Q: The target is a cupin 2 conserved barrel domain-containing protein from Gordonia, possibly just one domain of it, and the binder is an 87-residue minibinder.

Target: MTARASNVAEWTEVGGLDAIEDGPRADRPLVKVEAREDGVTVVRIAFTGGQRMPDHQAAQPILIMGQHGRVEVNIAGTAVAVTPGRAVHIAANVRHELSAQDAASVTLLVLNSAEA

Starting design: MSEEEIERLAREAYREFRRYRRRRGRGEVVDMEELNKIMSPRTEQLIYYLEEMAEKGDSKAALLYRLVMREGPKGRAYRVLRRVIRR

Structure prediction before any mutation:
Amino acid sequence: MTARASNVAEWTEVGGLDAIEDGPRADRPLVKVEAREDGVTVVRIAFTGGQRMPDHQAAQPILIMGQHGRVEVNIAGTAVAVTPGRAVHIAANVRHELSAQDAASVTLLVLNSAEA
Amino acid sequence: MSEEEIERLAREAYREFRRYRRRRGRGEVVDMEELNKIMSPRTEQLIYYLEEMAEKGDSKAALLYRLVMREGPKGRAYRVLRRVIRR
């Protein structure tokens, strides 16, 4: 019998979360999955000026943390500014929209096992 | 098929799914449909995985997928998937 070891690492470093997008203007921000761990998926969202992430919702709670610049987060009609040192928690199934007037980036954590 | 057999297959599928997520999971998300899948509950993500593997000819994934789709979210197979993931 050959036992297969779990592919779950005990720890993982995630870097570059404050990186911004410095390229041609596009209609949407860069969205990149930087890590997928048990309990959390780490997503970097990097805006150039004038971009928006259309209104949507997650079926999991999320935490949006400022990394560079200013991102406006519209949550159920309320606008919240997210900048470095600030974060907003959004419950599952609550609609939100993100936008930035200038280059900016945020980390979005998808909280996959909030019940554990 | 007994619940014990379903659970054994589900645990195996979940282990494979976790490896798949780690191997494939980093990179740019190119559209909102993909983003919505990433942000869906883990049980639904596992079901998306089973569908993909069934399309690629994995007979165990196909069986689990058909049971889940036939029985729906209140069915036994779905509940077993949720139980396996919660561990």
């Amino acid at each position: 019998m050959t036992a297969r070891a779990s592919n779950v690492a005990e720890w993982t470093e995630v870097g570059g979360l404050d990186a911004i997008e410095d390229g041609p203007r596009a209609d949407r921000p860069l969205v990149k999955v930087e890590a997928r761990e048990d309990g959390v998926t780490v997503v970097r969202i990097a805006f150039t000026g004038g971009q928006r992430m259309p209104d949507h919702q997650a079926a999991q709670p999320i935490l949006i943390m400022g990394q560079h610049g200013r991102v406006e987060v519209n949550i159920a009609g309320t606008a919240v500014a997210v900048t470095p040192g600030r974060a907003v928690h959004i419950a599952a199934n609550v609609r939100h929209e993100l936008s930035a007037q200038d280059a900016a980036s945020v980390t979005l954590l998808v909280l996959n096992s909030a019940e554990a | 098929m007994s619940e014990e057999e379903i659970e054994r297959l589900a645990r195996e599928a979940y282990r494979e799914f976790r490896r798949y997520r780690r191997r494939r999971g980093r990179g740019e998300v190119v559209d909102m449909e993909e983003l919505n899948k990433i942000m869906s509950p883990r049980t639904e993500q596992l079901i998306y995985y089973l569908e993909e593997m069934a399309e690629k000819g994995d007979s165990k994934a196909a069986l689990l997928y058909r049971l889940v789709m036939r029985e729906g979210p209140k069915g036994r197979a779905y509940r077993v998937l949720r139980r396996v993931i919660r561990r």

How does this design sit on the target?

A: Every structure and outcome here comes from computation, not measurement. The binder's first helix forms salt bridges from Arg18 and Arg22 to target Asp38 and Glu37. A short binder strand pairs with the backbone of target Val31 and Val33. In the binder's second helix, Met32 and Leu35 rest on target Met53, and Met39 lies against target Ala58, Leu108 and Val110.

Q: Is predicted binding lower or higher with leucine in place of the binder's Met39?

A: Much higher, so this becomes the best design so far. Leucine keeps the packing on target Ala58 and the backbone hydrogen bond to target Ala59, but loses target Leu108 and Val110. The strand pairing shifts: binder Glu28 bonds to target Val33, while binder Val29 loses its bond to target Val31. Binder Arg26 also gains a hydrogen bond to target Thr12. The shorter side chain may let the whole binder settle differently.

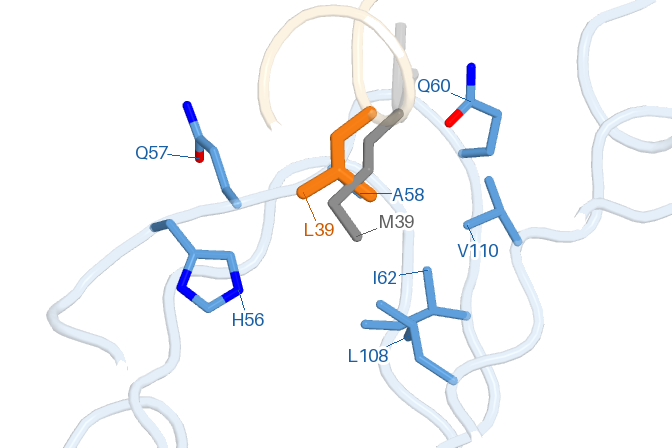
Leucine (orange) in place of Met39 (gray), with target residues in blue, including Ala58, Leu108 and Val110. These views use one predicted model apiece and draw its polar contacts as dashes; the discussion ignores those that don't recur across predictions.

Q: Is the variant with serine in place of Arg86 predicted to bind more strongly?

A: No, it appears comparable and is not kept. This fifth-helix arginine only grazes target Ala116, and serine makes no lasting contact, so little seems at stake.

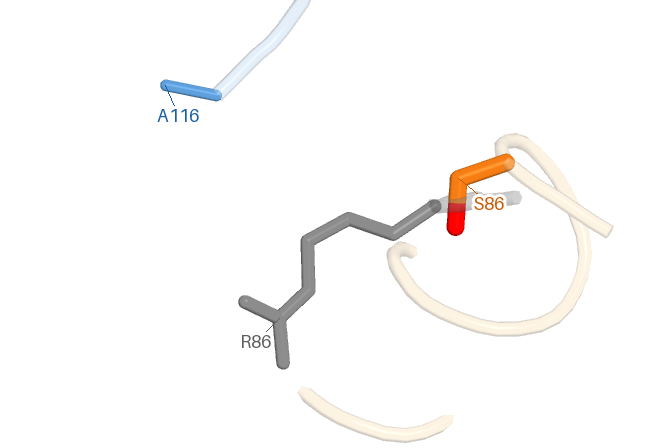
Serine in place of Arg86, with target Ala116.

Q: Would aspartate in place of Asn36 hurt the binder's grip?

A: No, predicted binding holds steady, and Asn36 stays. Aspartate gives this second-helix position a new hydrogen bond to target His56, perhaps worth no more than the bonds to water it replaces.

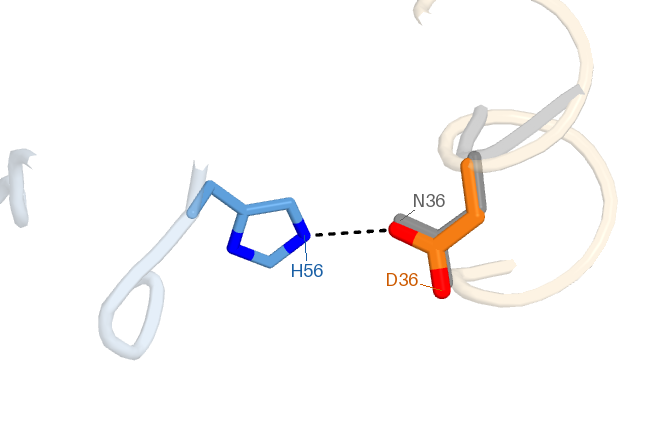
Aspartate in place of Asn36, with target His56.

Q: Briefly, what do phenylalanine in place of Val30, tyrosine in place of Met32 and lysine in place of Arg42 do to binding?

A: They greatly impair it in the prediction and are dropped. Just past the binder's strand, Val30 bonds to the backbone of target Val31 and nestles against target Val31 and Val33. Phenylalanine loses all of that. Tyrosine trades target Met53 for target Pro54 and His56, while lysine, in the third helix, gives up target Glu115 and gains a salt bridge to target Asp38. Losing the valine's fit is a plausible cause, but this step cannot isolate it.

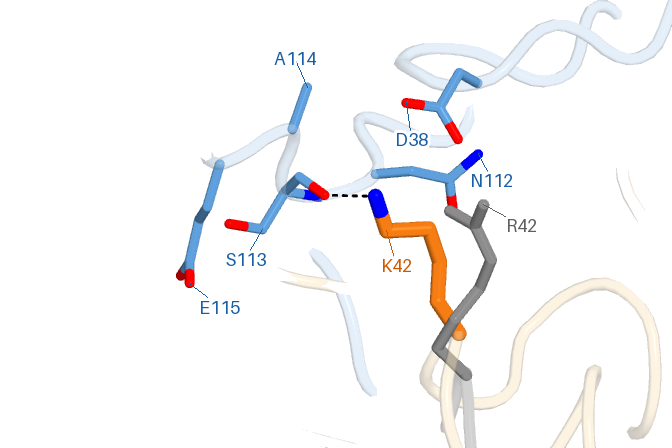
Lysine in place of Arg42, with target Asp38, Asn112 and Glu115.

Q: With alanine in place of Gly25 and threonine in place of Pro41, is binding lower or higher?

A: Higher, as modelled, and both loop substitutions carry forward. Alanine only brushes target Val33 and Arg36. Where proline rests on target Ala59, threonine hydrogen-bonds to target Glu115, and binder Thr43 now does too. Hydroxyl groups suit a carboxylate, which may explain the gain, though alanine could contribute.

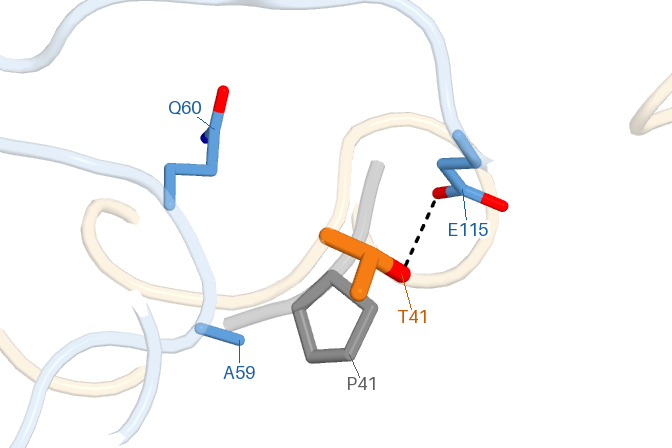
Threonine in place of Pro41, with target Ala59, Gln60 and Glu115.

Q: Is stronger binding predicted with tryptophan in place of Arg24 and leucine in place of Glu28?

A: No, it appears far weaker, so neither stays. Tryptophan, in the loop, still leans on target Arg36 and removes a positive charge beside it. Leucine, however, loses the strand's salt bridge to that arginine and its backbone bond to target Val33. The disturbed pairing may outweigh any relief from repulsion.

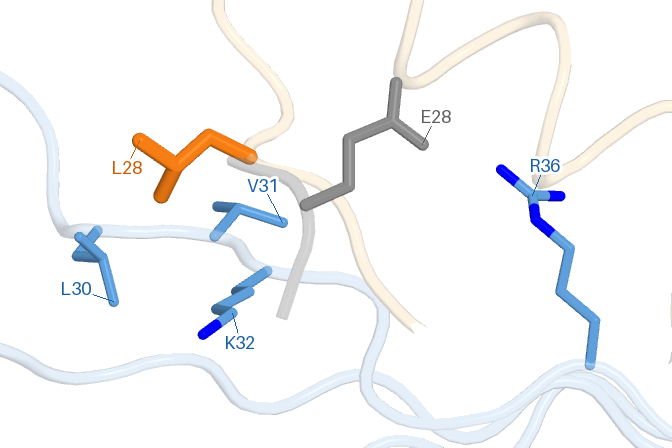
Leucine in place of Glu28, with target Leu30, Val31, Lys32 and Arg36.

Q: Would glutamine in place of both Arg19 and Arg26 loosen the grip?

A: No, binding is expected to stay about the same, and the arginines remain. Binder Arg19, in the first helix, hardly reaches the target. In the loop, Gln26 loses hydrogen bonds to target Thr12 and Glu13, which suggests they are dispensable in this design.

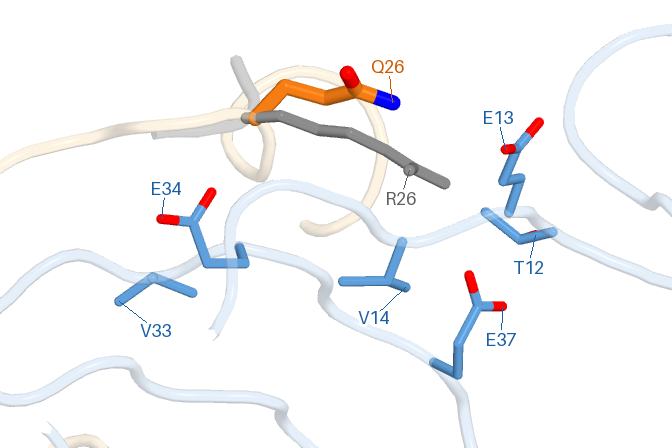
Glutamine in place of Arg26, with target Thr12, Glu13, Val33 and Glu34.

Q: In short, how is binding affected by methionine in place of Arg42, valine in place of Ile85 and serine in place of Arg86?

A: It is predicted to improve, and all three join the best design so far. Methionine stays against target Asn112 but sheds arginine's hydrogen bonds, while valine and serine only skim the target's C-terminal end. These contacts do not explain the gain. Serine alone makes no difference in the earlier step, which hints at the other two without settling the credit.

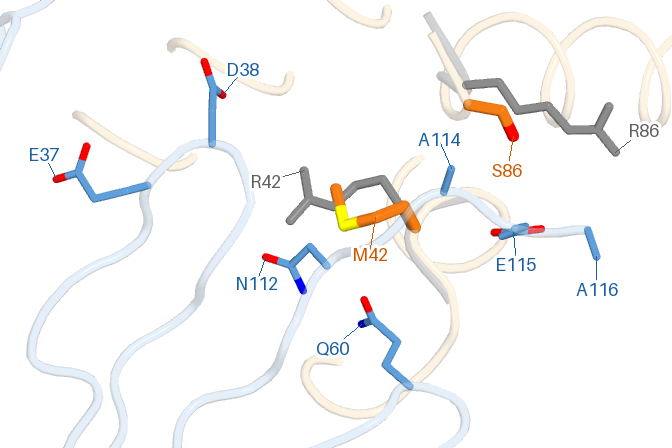
Methionine in place of Arg42 and serine in place of Arg86, with target Asp38, Asn112, Ala114 and Glu115.

Q: Does binding go down or up with isoleucine in place of Arg26?

A: Far down, by prediction, so arginine stays. In the best design so far, it hydrogen-bonds to target Thr12, lies on target Ala35 and forms a salt bridge with target Glu37. Isoleucine rests on target Glu34 instead, and binder Glu28 loses its backbone bond and salt bridge. Since glutamine is tolerated earlier, the trouble may be a branched, nonpolar side chain in this loop more than the missing charge.

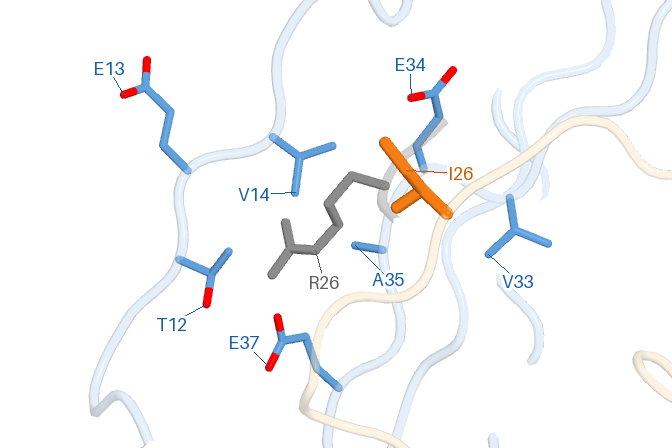
Isoleucine in place of Arg26, with target Thr12, Glu34, Ala35 and Glu37.

Q: Is the variant with glutamate in place of Arg22, arginine in place of Glu28 and methionine in place of Gln45 predicted to bind more strongly?

A: No, it appears to bind far more weakly and is set aside. It cannot be placed reliably on the target, so its contacts are unknown. Binder Arg22 and Glu28 otherwise pair with target Asp38 and Arg36, and reversing both charges probably turns attraction into repulsion. Binder Gln45, in the third helix, only grazes target Gln60.

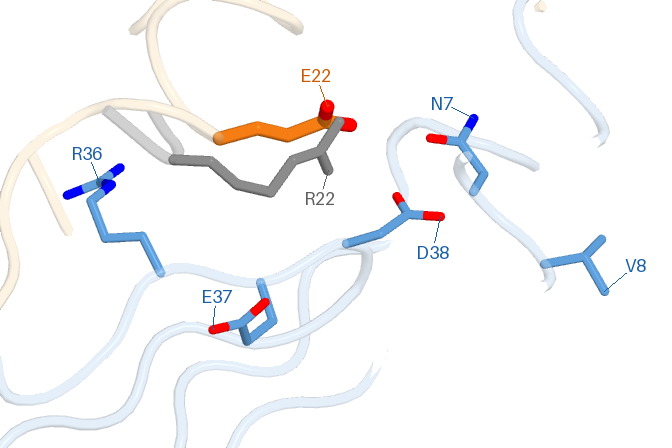
Glutamate in place of Arg22, with target Arg36, Glu37 and Asp38.

Q: Would lysine in place of Arg22 hurt the grip?

A: No, modelled binding holds steady, though the substitution is not adopted. Lysine preserves the salt bridge to target Asp38, so either positive side chain seems to serve.

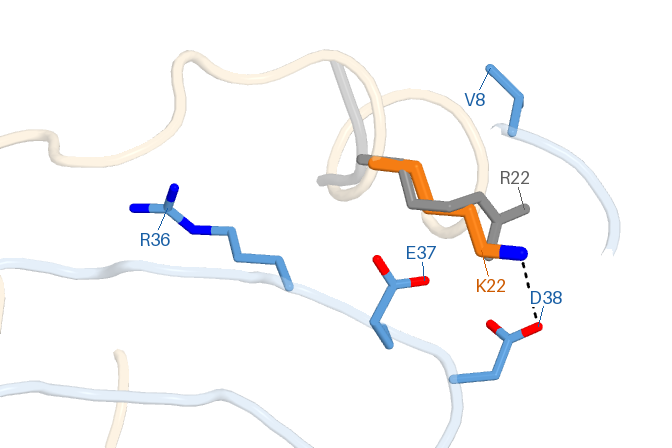
Lysine in place of Arg22, with target Glu37 and Asp38.

Q: Briefly, aspartate in place of Thr41 and binding?

A: Greatly impaired in the prediction, so threonine stays. Aspartate loses the hydrogen bond and packing with target Glu115, and binder Thr43 and Arg82 let go of that residue too. A carboxylate here probably repels the glutamate and undoes the whole cluster.

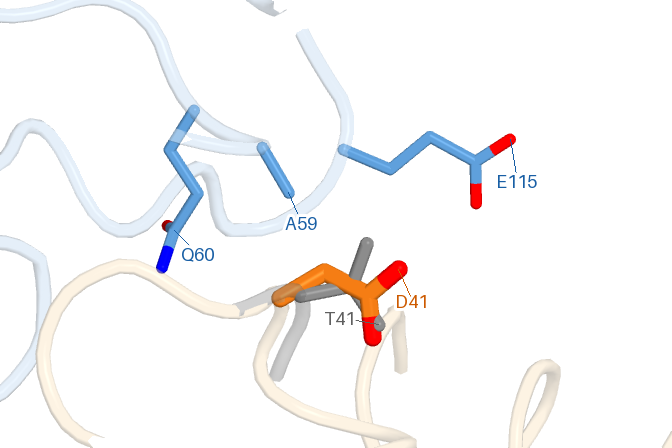
Aspartate in place of Thr41, with target Ala59, Gln60 and Glu115.

Q: Is binding lower or higher with leucine in place of Met32 and arginine in place of Leu39?

A: Lower, as computed, and neither is kept. Binder position 32 makes only glancing contact before and after. Arginine keeps Leu39's contacts and adds a hydrogen bond to target His96, but putting a charge in a largely nonpolar site may cost more than that bond returns.

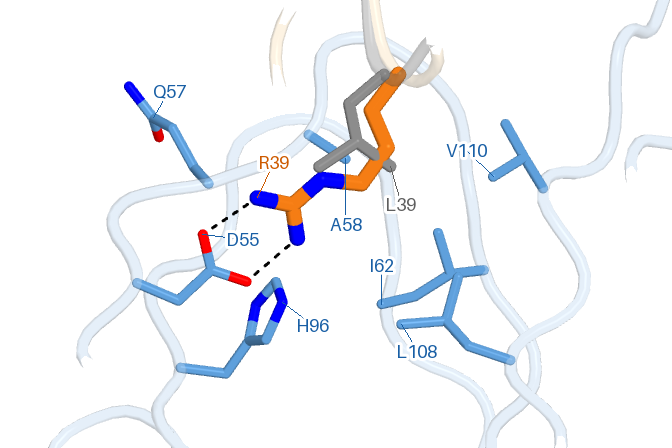
Arginine in place of Leu39, with target Ala58, His96, Leu108 and Val110.

Q: Is isoleucine in place of Leu39 predicted to strengthen binding?

A: No, it appears much weaker, so leucine stays. Both isomers contact target Ala58 and Ala59, and the only loss is binder Thr43's backbone bond to target Glu115. That hardly explains so large a drop, though branching next to the backbone may fit this helix poorly.

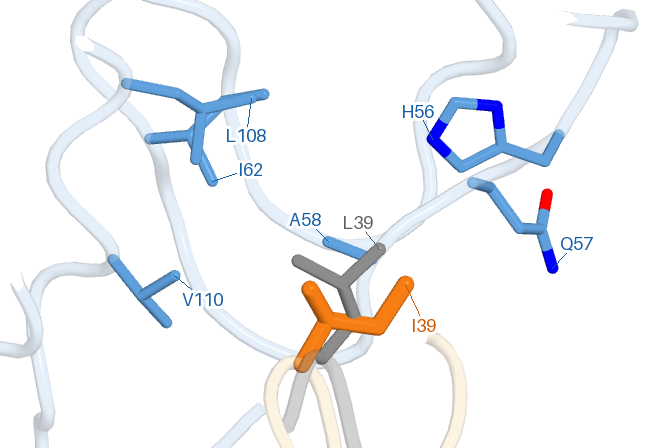
Isoleucine in place of Leu39, with target Ala58, Ile62, Leu108 and Val110.

Q: Would tyrosine in place of Arg18 and aspartate in place of the binder's Glu34 hurt the grip?

A: Yes, they are expected to weaken it, and both are left out. Tyrosine lies against target Asp38 but cannot replace arginine's salt bridge. That is the likelier cause, since binder position 34, in the second helix, has no lasting target contact either way.

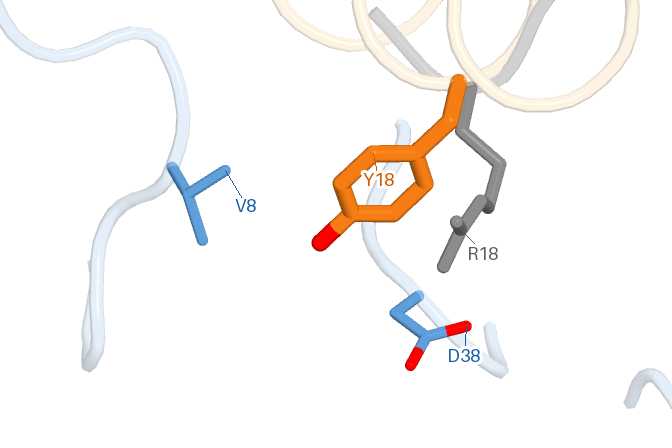
Tyrosine in place of Arg18, with target Val8 and Asp38.

Q: In brief, what happens to binding with serine in place of Gly27, aspartate in place of Glu28 and phenylalanine in place of Leu39?

A: It is predicted to suffer, so none is kept. Both strand positions lose their backbone bonds to target Val33, and the shorter aspartate makes no salt bridge to target Arg36. Phenylalanine adds packing on target His56, Leu108 and Val110. The loosened strand may outweigh that, but the ring's own effect is unknown.

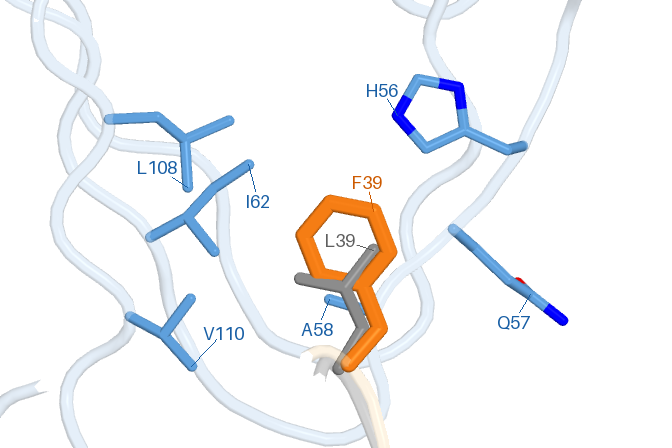
Phenylalanine in place of Leu39, with target His56, Ala58, Leu108 and Val110.

Q: Which design comes out best overall?

A: The one carrying Ala25, Leu39, Thr41, Met42, Val85 and Ser86. It is predicted to bind far better than the starting design, with a confidently modelled interface.

Final design: MSEEEIERLAREAYREFRRYRRRRARGEVVDMEELNKILSTMTEQLIYYLEEMAEKGDSKAALLYRLVMREGPKGRAYRVLRRVVSR

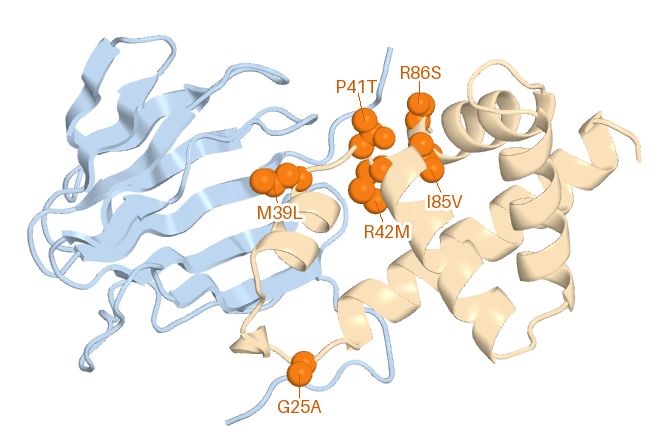
The final complex, with the target in pale blue, the binder in pale orange and side chains that differ from the start as orange spheres.

Q: What does this target want from a binder?

A: The predictions favor positive side chains at binder positions 18 and 22, facing target Asp38, with lysine acceptable at 22. They favor binder Gly27, Glu28 and Val30 pairing with the backbone of target Val31 and Val33, with the glutamate also reaching target Arg36. Binder position 26 appears to need a long polar side chain, position 39 does best with leucine against target Ala58, and threonines at 41 and 43 hold target Glu115.

They disfavor isoleucine at binder position 26 or 39 and aspartate at 41. With less certainty, because those substitutions come in groups, they also disfavor reversed charges at 22 and 28, a bulky ring at 30 and arginine at 39. Overall, they favor preserving the strand pairing and the bonds around target Glu115 over adding an isolated contact.